# Nanobody substitutions at the pocket of a peptidylprolyl isomerase

Target, a peptidylprolyl isomerase: MGVDLETISPGDGRTFPKKGQTCVVHYTGMLQNGRKFDSSRDRNKPFKFKIGRQEVIKGWEEGVAQMSLGQRAKLTCSPDVAYGATGHPGVIPPNATLIFDVELIRIE

Starting nanobody (VHH): EVQLLESGGGLVQPGGSLRLSCAASGFSFRLYYMSWVRQAPGKGPEWVSGIAAYDGSTYYADSVKGRFTISRDNSKNTLYLQMNSLRAEDTAVYYCARYNLVYPLSYEGSYYRGQGTLVTVSS

Here is the predicted structure of the unmutated complex.
């Protein structure tokens, strides 16, 4: 099923991340039942990753690439673009759908 | 600088108990999922137990359920593992680990761990 992207707040609609660029985001990650498992907002520190380098789960690679600068979106990541049948030991159950509220703050 | 310092390992007979501790510094301990990972001689790492940041939910590998208890004290930035009914197959170096949960499991930077503490279960 892959990743589904639903806009919360629009971005500029023209500036999109390119492979190798650093994306600076805030995010909150939740299980499908609403249980929060991680948040950069709670840490008050934006998260950075290089897109196209497999530094993040596949749902983020595909989903954030479709976001424009300043956009805030809900990413719904099916297991095949998250942690699959294995899950993430001790936090993400097998075959879990993950929901992320992601804001693309900056591209560097 | 992130630091994780494990302690409490040692030699123990089968059926015995040990309590491991992990002193954490250099990050907002209370905001991170924390876990114990062990590595037996000649084997790859094995996740043992984890504890969630927000609601304190605990998780265990099937091999340790009912015998091990993970806990955390956020006021002391310390993670614990109470190990009861120890068996020879529990012999391993035990590592305290901090995870960021957007990394794939295959990514080398997916977690940070300390130097470990050795647990030997032997007659």

The site is a target pocket lined by Tyr27, Phe47, Val56, Ile57, Trp60 and Phe100. Around it lie the target's Arg35 to Arg43 stretch, Glu55, and a loop running from Tyr83 to Val91. The binder's CDR3 reaches into the pocket, while CDR1 and CDR2 meet the rim.

Numbering is sequential along each chain and follows no antibody scheme. All structures and binding effects here are computed, not measured. Each step is compared with the reference, the best design up to that point.

## Step 1: Tyr103→Arg

In CDR3, Tyr103 rests against target Phe47, and its backbone hydrogen-bonds to target Tyr83. With arginine, predicted affinity increases, and this design becomes the reference.

Arg103 keeps both contacts and adds a salt bridge to target Glu55 and a hydrogen bond to that residue's backbone. Its long stem probably supplies the packing while its charged tip reaches polar partners the tyrosine misses.

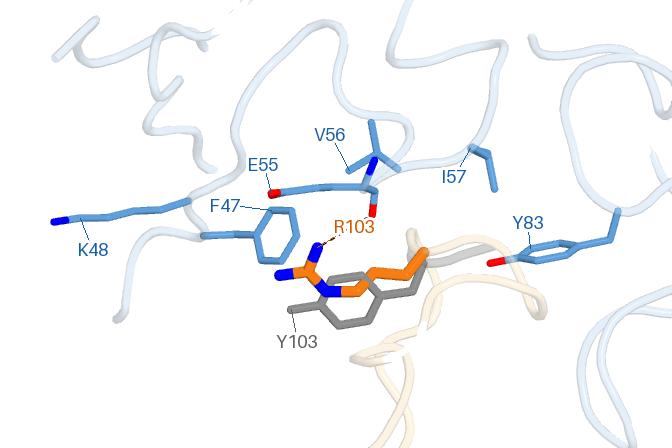
Tyr103→Arg near target Phe47, Glu55 and Tyr83, with the old side chain gray, the new one orange and target residues blue. Throughout, dashed lines are the polar contacts of just the one model drawn; only those that persist from model to model count as bonds in the text.

## Step 2: Leu31→Glu

Leu31 of CDR1 lies against target Asp42 and Arg43. The substitution makes the modelled interaction weaker.

Glu31 retains only Arg43, without forming a salt bridge, and binder Tyr32 and Tyr33 lose hydrogen bonds to the target. Repulsion from Asp42 may outweigh any attraction to Arg43.

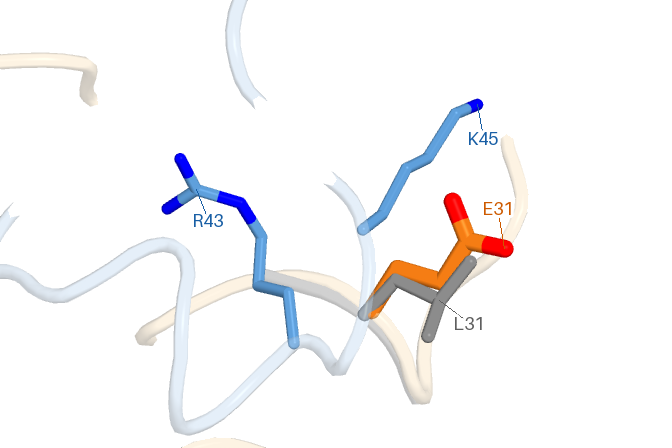
Leu31→Glu near target Arg43 and Lys45, with the old binder laid onto the new pose.

## Step 3: Tyr107→Asp

CDR3's Tyr107 leans on target Glu55. Predicted affinity is lower with aspartate.

Asp107 makes no lasting target contact, and binder Arg103 loses its salt bridge to Glu55. The short acid likely cannot replace the ring's packing and is a poor neighbour for glutamate.

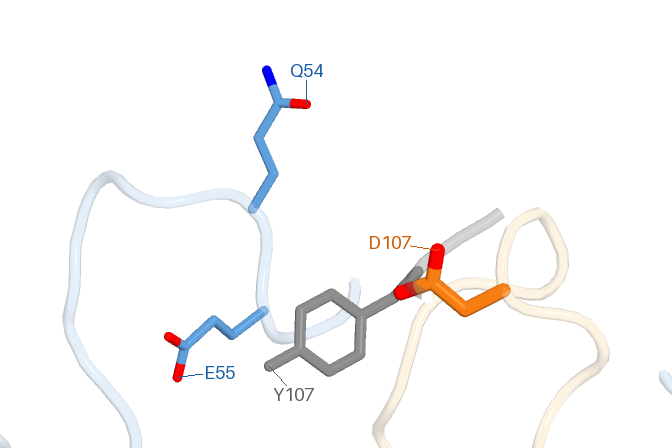
Tyr107→Asp beside target Gln54 and Glu55.

## Step 4: Tyr54→Gly

Tyr54 in CDR2 touches target Lys36, Phe37 and Asp42, and hydrogen-bonds to Asp42. Predicted affinity decreases sharply.

Gly54 holds none of these contacts, and binder Leu31, Tyr32 and Tyr33 also lose interactions. The tyrosine appears both to grip the rim and to help seat CDR1.

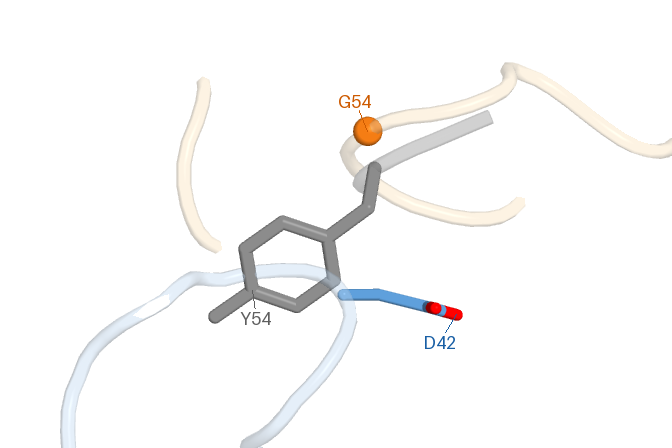
Tyr54→Gly near target Asp42, with the old binder laid onto the new pose.

## Step 5: Asn100→Asp

Asn100 in CDR3 only grazes target Tyr27, Phe47 and Tyr83. The modelled interaction gets stronger, so Asp100 joins Arg103 in the reference.

The aspartate merely brushes Tyr83, and direct contacts do not explain the gain. Longer-range attraction to a basic target residue such as Arg43 is one possibility.

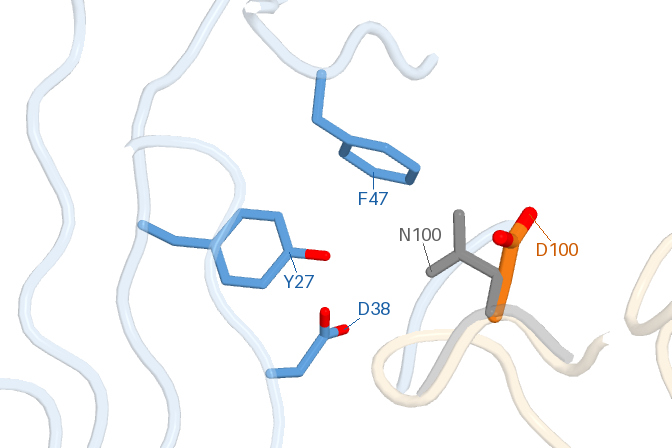
Asn100→Asp with target Tyr27, Asp38 and Phe47.

## Step 6: Tyr107→Lys

Lysine replaces the binder ring that rests on target Glu55. Predicted affinity is much lower.

Despite its complementary charge, Lys107 finds no stable partner. Binder Arg103 again loses its salt bridge, and binder Pro104 leaves target Ile57. Since both charges fare poorly at position 107, the ring's packing is probably what matters.

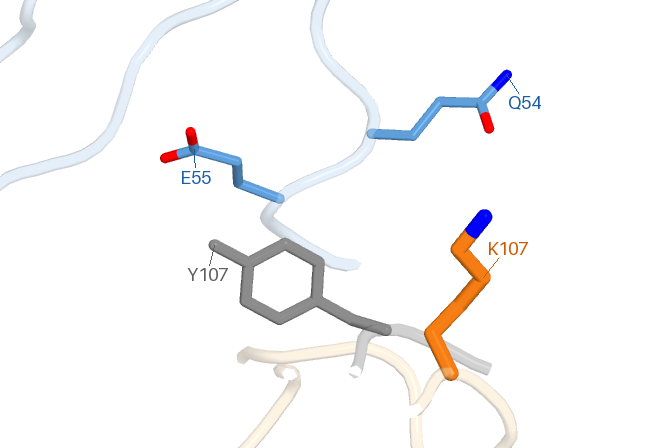
Tyr107→Lys beside target Gln54 and Glu55.

## Step 7: Leu105→Ile

Leu105 of CDR3 nestles against target Tyr83, His88 and Pro89. With its isomer in place, predicted affinity decreases.

Ile105 keeps Tyr83 and His88 but misses Pro89. The side chains are similarly hydrophobic, so branching nearer the backbone likely fits this loop less well.

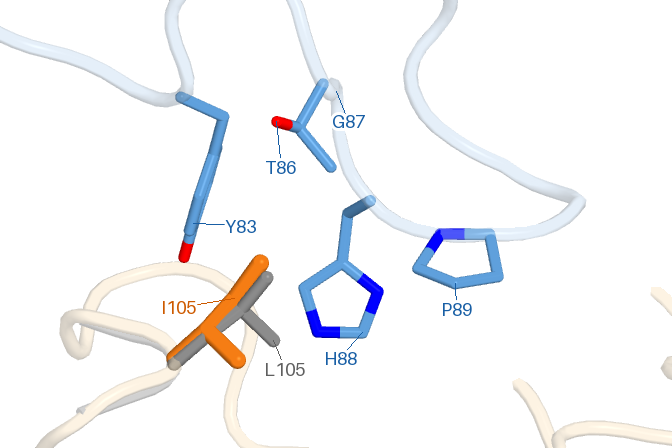
Leu105→Ile at target Tyr83, His88 and Pro89.

## Step 8: Tyr54→Gly

This substitution recurs, now alongside binder Asp100, with Tyr54 still contacting target Lys36, Phe37 and Asp42. The modelled interaction gets far weaker.

No reliable bound arrangement emerges, so new contacts cannot be described. The result agrees with step 4 in suggesting that Tyr54 is an anchor.

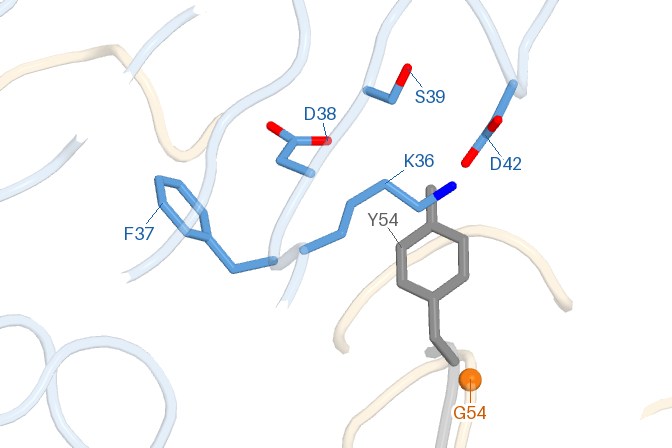
Tyr54→Gly with target Lys36, Phe37 and Asp42.

## Step 9: Tyr54→His

Histidine puts a smaller ring where binder Tyr54 meets target Lys36, Phe37 and Asp42. Predicted affinity decreases steeply.

His54 preserves the hydrogen bond to Asp42 but loses the packing, and binder Ser57 and Tyr59 no longer bond to target Arg35. The hydrogen bond alone seems insufficient without tyrosine's broader surface.

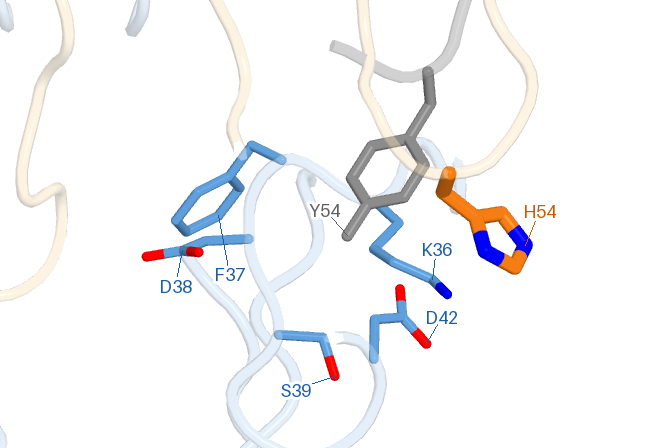
Tyr54→His with target Lys36, Phe37 and Asp42.

## Step 10: Leu105→Asp

Aspartate takes the place of the binder leucine lying on target Tyr83, His88 and Pro89. The result is a much weaker modelled interaction.

Asp105 only skims Tyr83 and His88. Compared with isoleucine it gives up more packing, and it probably pays a further cost for drawing a charge away from water.

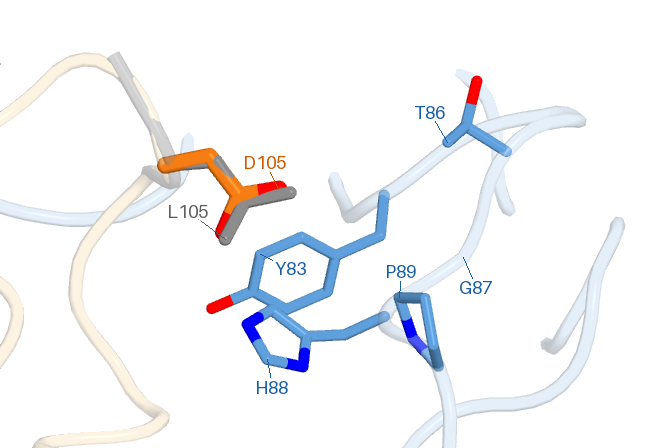
Leu105→Asp at target Tyr83, His88 and Pro89.

## Step 11: Tyr33→Val

Tyr33 in CDR1 touches target Val91 and hydrogen-bonds to the backbone of target Pro89. Predicted affinity is far lower with valine.

Val33 still meets Val91 but has no hydroxyl to offer Pro89. Binder Ser57 and Tyr59 also lose their bonds to target Arg35, suggesting that Tyr33 helps position the neighbouring CDR2.

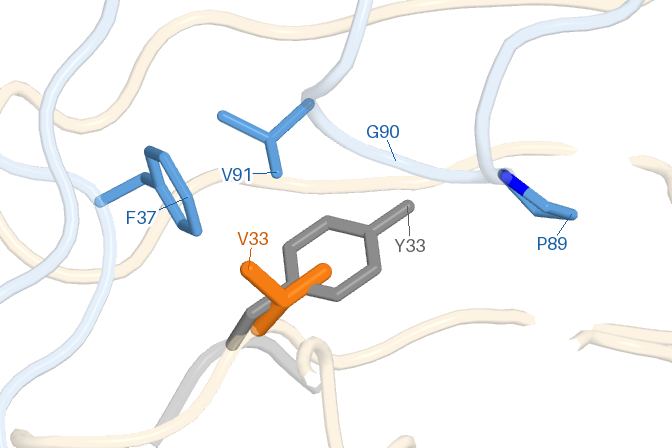
Tyr33→Val near target Phe37, Pro89 and Val91.

## Step 12: Ser57→Asn

CDR2's Ser57 hydrogen-bonds to target Arg35. Predicted affinity is essentially unchanged, and the reference keeps serine.

Asn57 makes only glancing contact with Arg35. The lost bond apparently contributes little, perhaps because binder Asp55 and Tyr59 also engage that arginine.

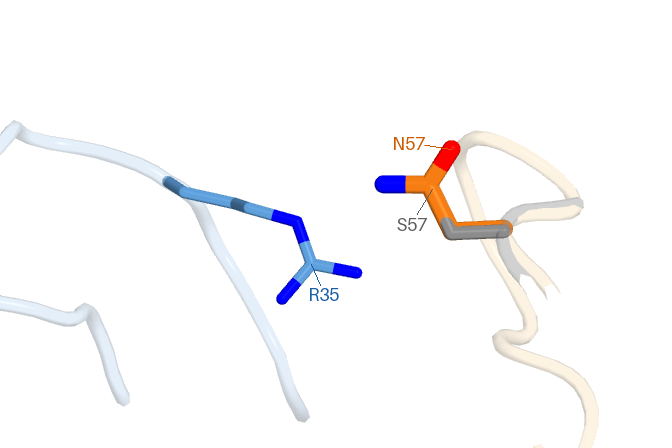
Ser57→Asn beside target Arg35.

## Step 13: Arg103→Tyr

The starting tyrosine returns in place of binder Arg103, which contacts target Phe47, Glu55 and Tyr83. Predicted affinity decreases greatly.

Tyr103 retains Phe47 and Tyr83 but forms neither the salt bridge nor the hydrogen bond with Glu55. Binder Tyr59 also loses its bond to target Arg35. As in step 1, engaging Glu55 looks like arginine's advantage.

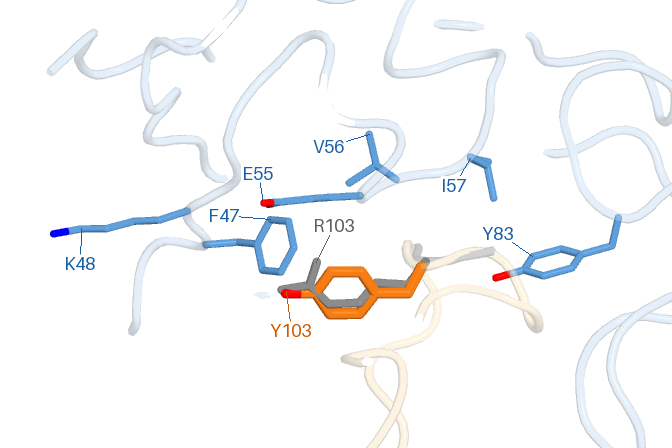
Arg103→Tyr with target Phe47, Glu55 and Tyr83.

## Step 14: Phe29→Ile

Phe29 in CDR1 has no persistent contact with the target. Predicted affinity is higher with isoleucine, which is carried forward with Asp100 and Arg103.

Ile29 does not engage the target either, but contacts shift elsewhere. Binder Tyr33 gains target His88, binder Asp100 gains target Phe47, and the backbone bond of binder Leu101 moves from target Tyr83 to Asp38. Meanwhile binder Tyr54 leaves target Phe37, and binder Arg103 loses its salt bridge. These mixed changes give no clear explanation, though repacking within the nanobody may adjust its fit.

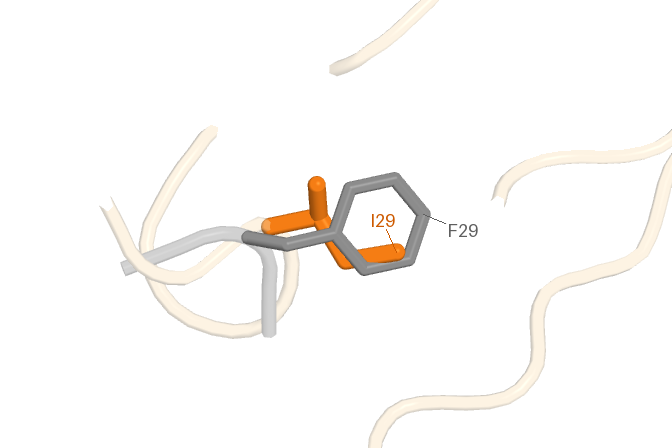
Phe29→Ile, with no target residue close enough to be drawn.

## Step 15: Leu101→Val

Leu101 in CDR3 sits among target Phe37, Asp38, His88 and Val91, with its backbone bonded to Asp38. The modelled interaction gets weaker.

Val101 keeps Phe37 and Val91 and gains target Ile92 and a backbone bond to target Tyr83, but lets go of Asp38 and His88. Leucine's extra length probably spans this part of the site better.

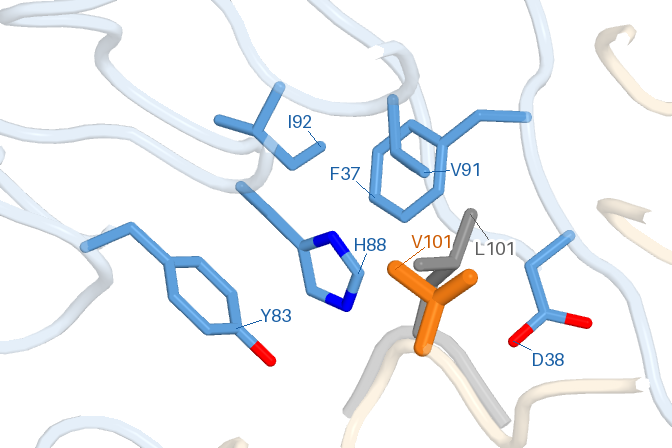
Leu101→Val among target Phe37, Asp38, Tyr83, His88, Val91 and Ile92.

## Step 16: Ala52→Ile

Ala52 of CDR2 lies just within reach of target Arg35. With isoleucine, predicted affinity is much lower.

Ile52 gains target Val91, but binder Tyr59 loses that same partner, and binder Val102 loses target Phe100 in the pocket. The added bulk may crowd its neighbours and disturb how the nanobody sits.

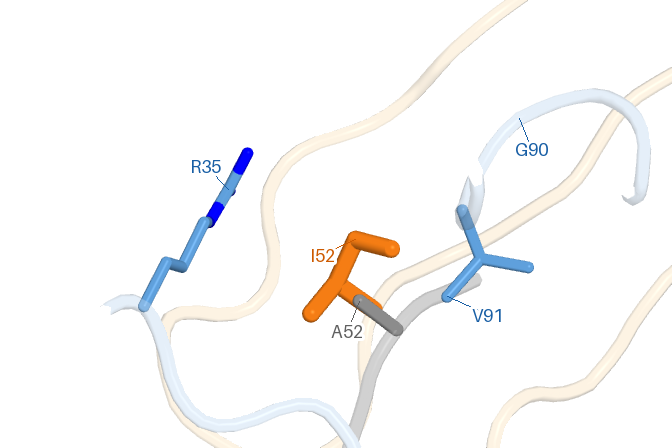
Ala52→Ile near target Arg35, Gly90 and Val91.

## Step 17: Asp55→Asn

Asp55 in CDR2 forms a salt bridge with target Arg35. The modelled interaction stays about as strong, and aspartate remains in the reference.

Asn55 hydrogen-bonds to Arg35, while binder Asp100 gains a salt bridge to target Arg43. Either a neutral hydrogen bond suffices here, or the new pairing offsets the loss.

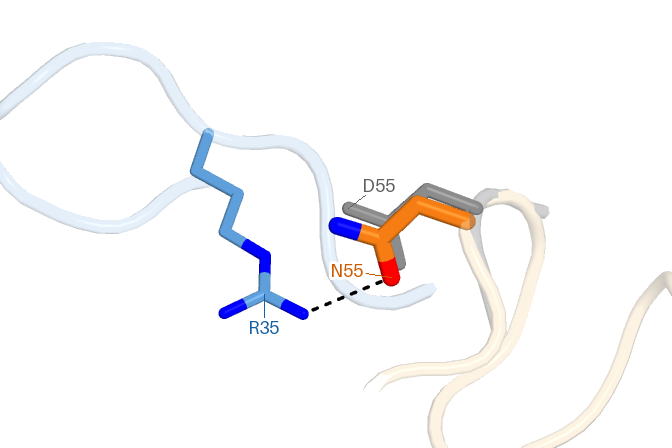
Asp55→Asn beside target Arg35.

## Step 18: Arg103→Met

In the reference, binder Arg103 lies on target Phe47, hydrogen-bonds to the backbone of target Glu55, and bonds through its own backbone to target Tyr83. Predicted affinity decreases with methionine.

Met103 loses only the Glu55 bond. A long nonpolar chain reproduces the packing, so arginine's polar tip appears useful even without a salt bridge.

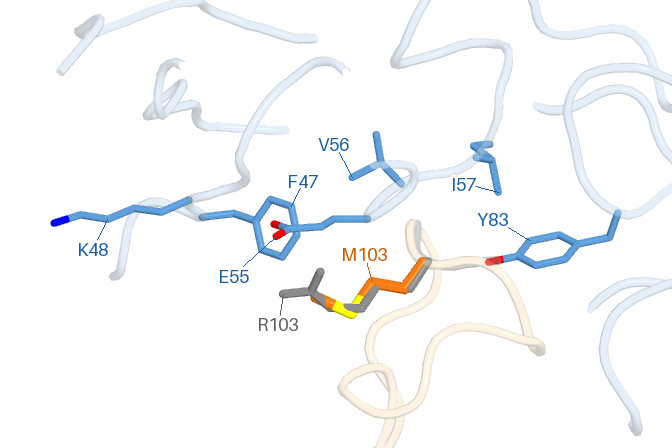
Arg103→Met with target Phe47, Glu55 and Tyr83.

## Step 19: Leu105→Pro

Proline replaces the binder leucine that covers target Tyr83, His88 and Pro89. Predicted affinity is lower.

Pro105 reaches only Tyr83, and nearby CDR3 contacts rearrange, including a restored salt bridge from binder Arg103 to target Glu55. As with isoleucine and aspartate, reduced coverage of the target loop is the likely cost.

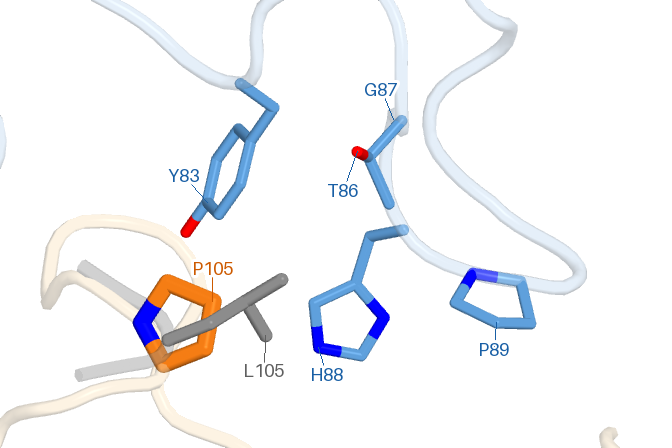
Leu105→Pro at target Tyr83, His88 and Pro89.

## The resulting design

The best design carries Phe29→Ile + Asn100→Asp + Tyr103→Arg. Its predicted affinity is much higher than that of the starting nanobody, and its interface is modelled with confidence.

Final sequence: EVQLLESGGGLVQPGGSLRLSCAASGFSIRLYYMSWVRQAPGKGPEWVSGIAAYDGSTYYADSVKGRFTISRDNSKNTLYLQMNSLRAEDTAVYYCARYDLVRPLSYEGSYYRGQGTLVTVSS

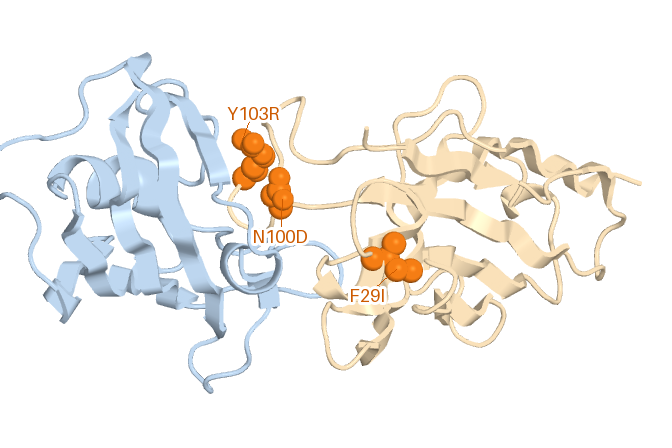
The whole final complex, with the target pale blue, the binder pale orange and the side chains that differ from the start as orange spheres.

## What this target wants from a binder

The predictions favor a largely hydrophobic CDR3 in and around the pocket. Binder Val102 meets the aromatic lining and pairs its backbone with target Ile57, with binder Pro104 alongside, although neither position is varied here. Leucine is preferred over the tested alternatives at binder positions 101 and 105, apparently for its reach and shape. Near target Glu55, the models favor arginine at binder position 103, combining packing with hydrogen bonding, and tyrosine at 107.

On the rim, they favor binder Tyr33 and Tyr54, each offering a broad ring and a hydroxyl, and a small residue at position 52. Binder positions 55 and 57, facing target Arg35, each tolerate asparagine. Binder Ile29 and Asp100 raise predicted affinity with little or no direct contact, so such positions are worth exploring.

The predictions argue against shrinking the binder's contact tyrosines, adding bulk at 52, placing an acid at 31 or 105, or putting either charge at 107. A nearby opposite charge on the target does not by itself make up for lost packing in these models.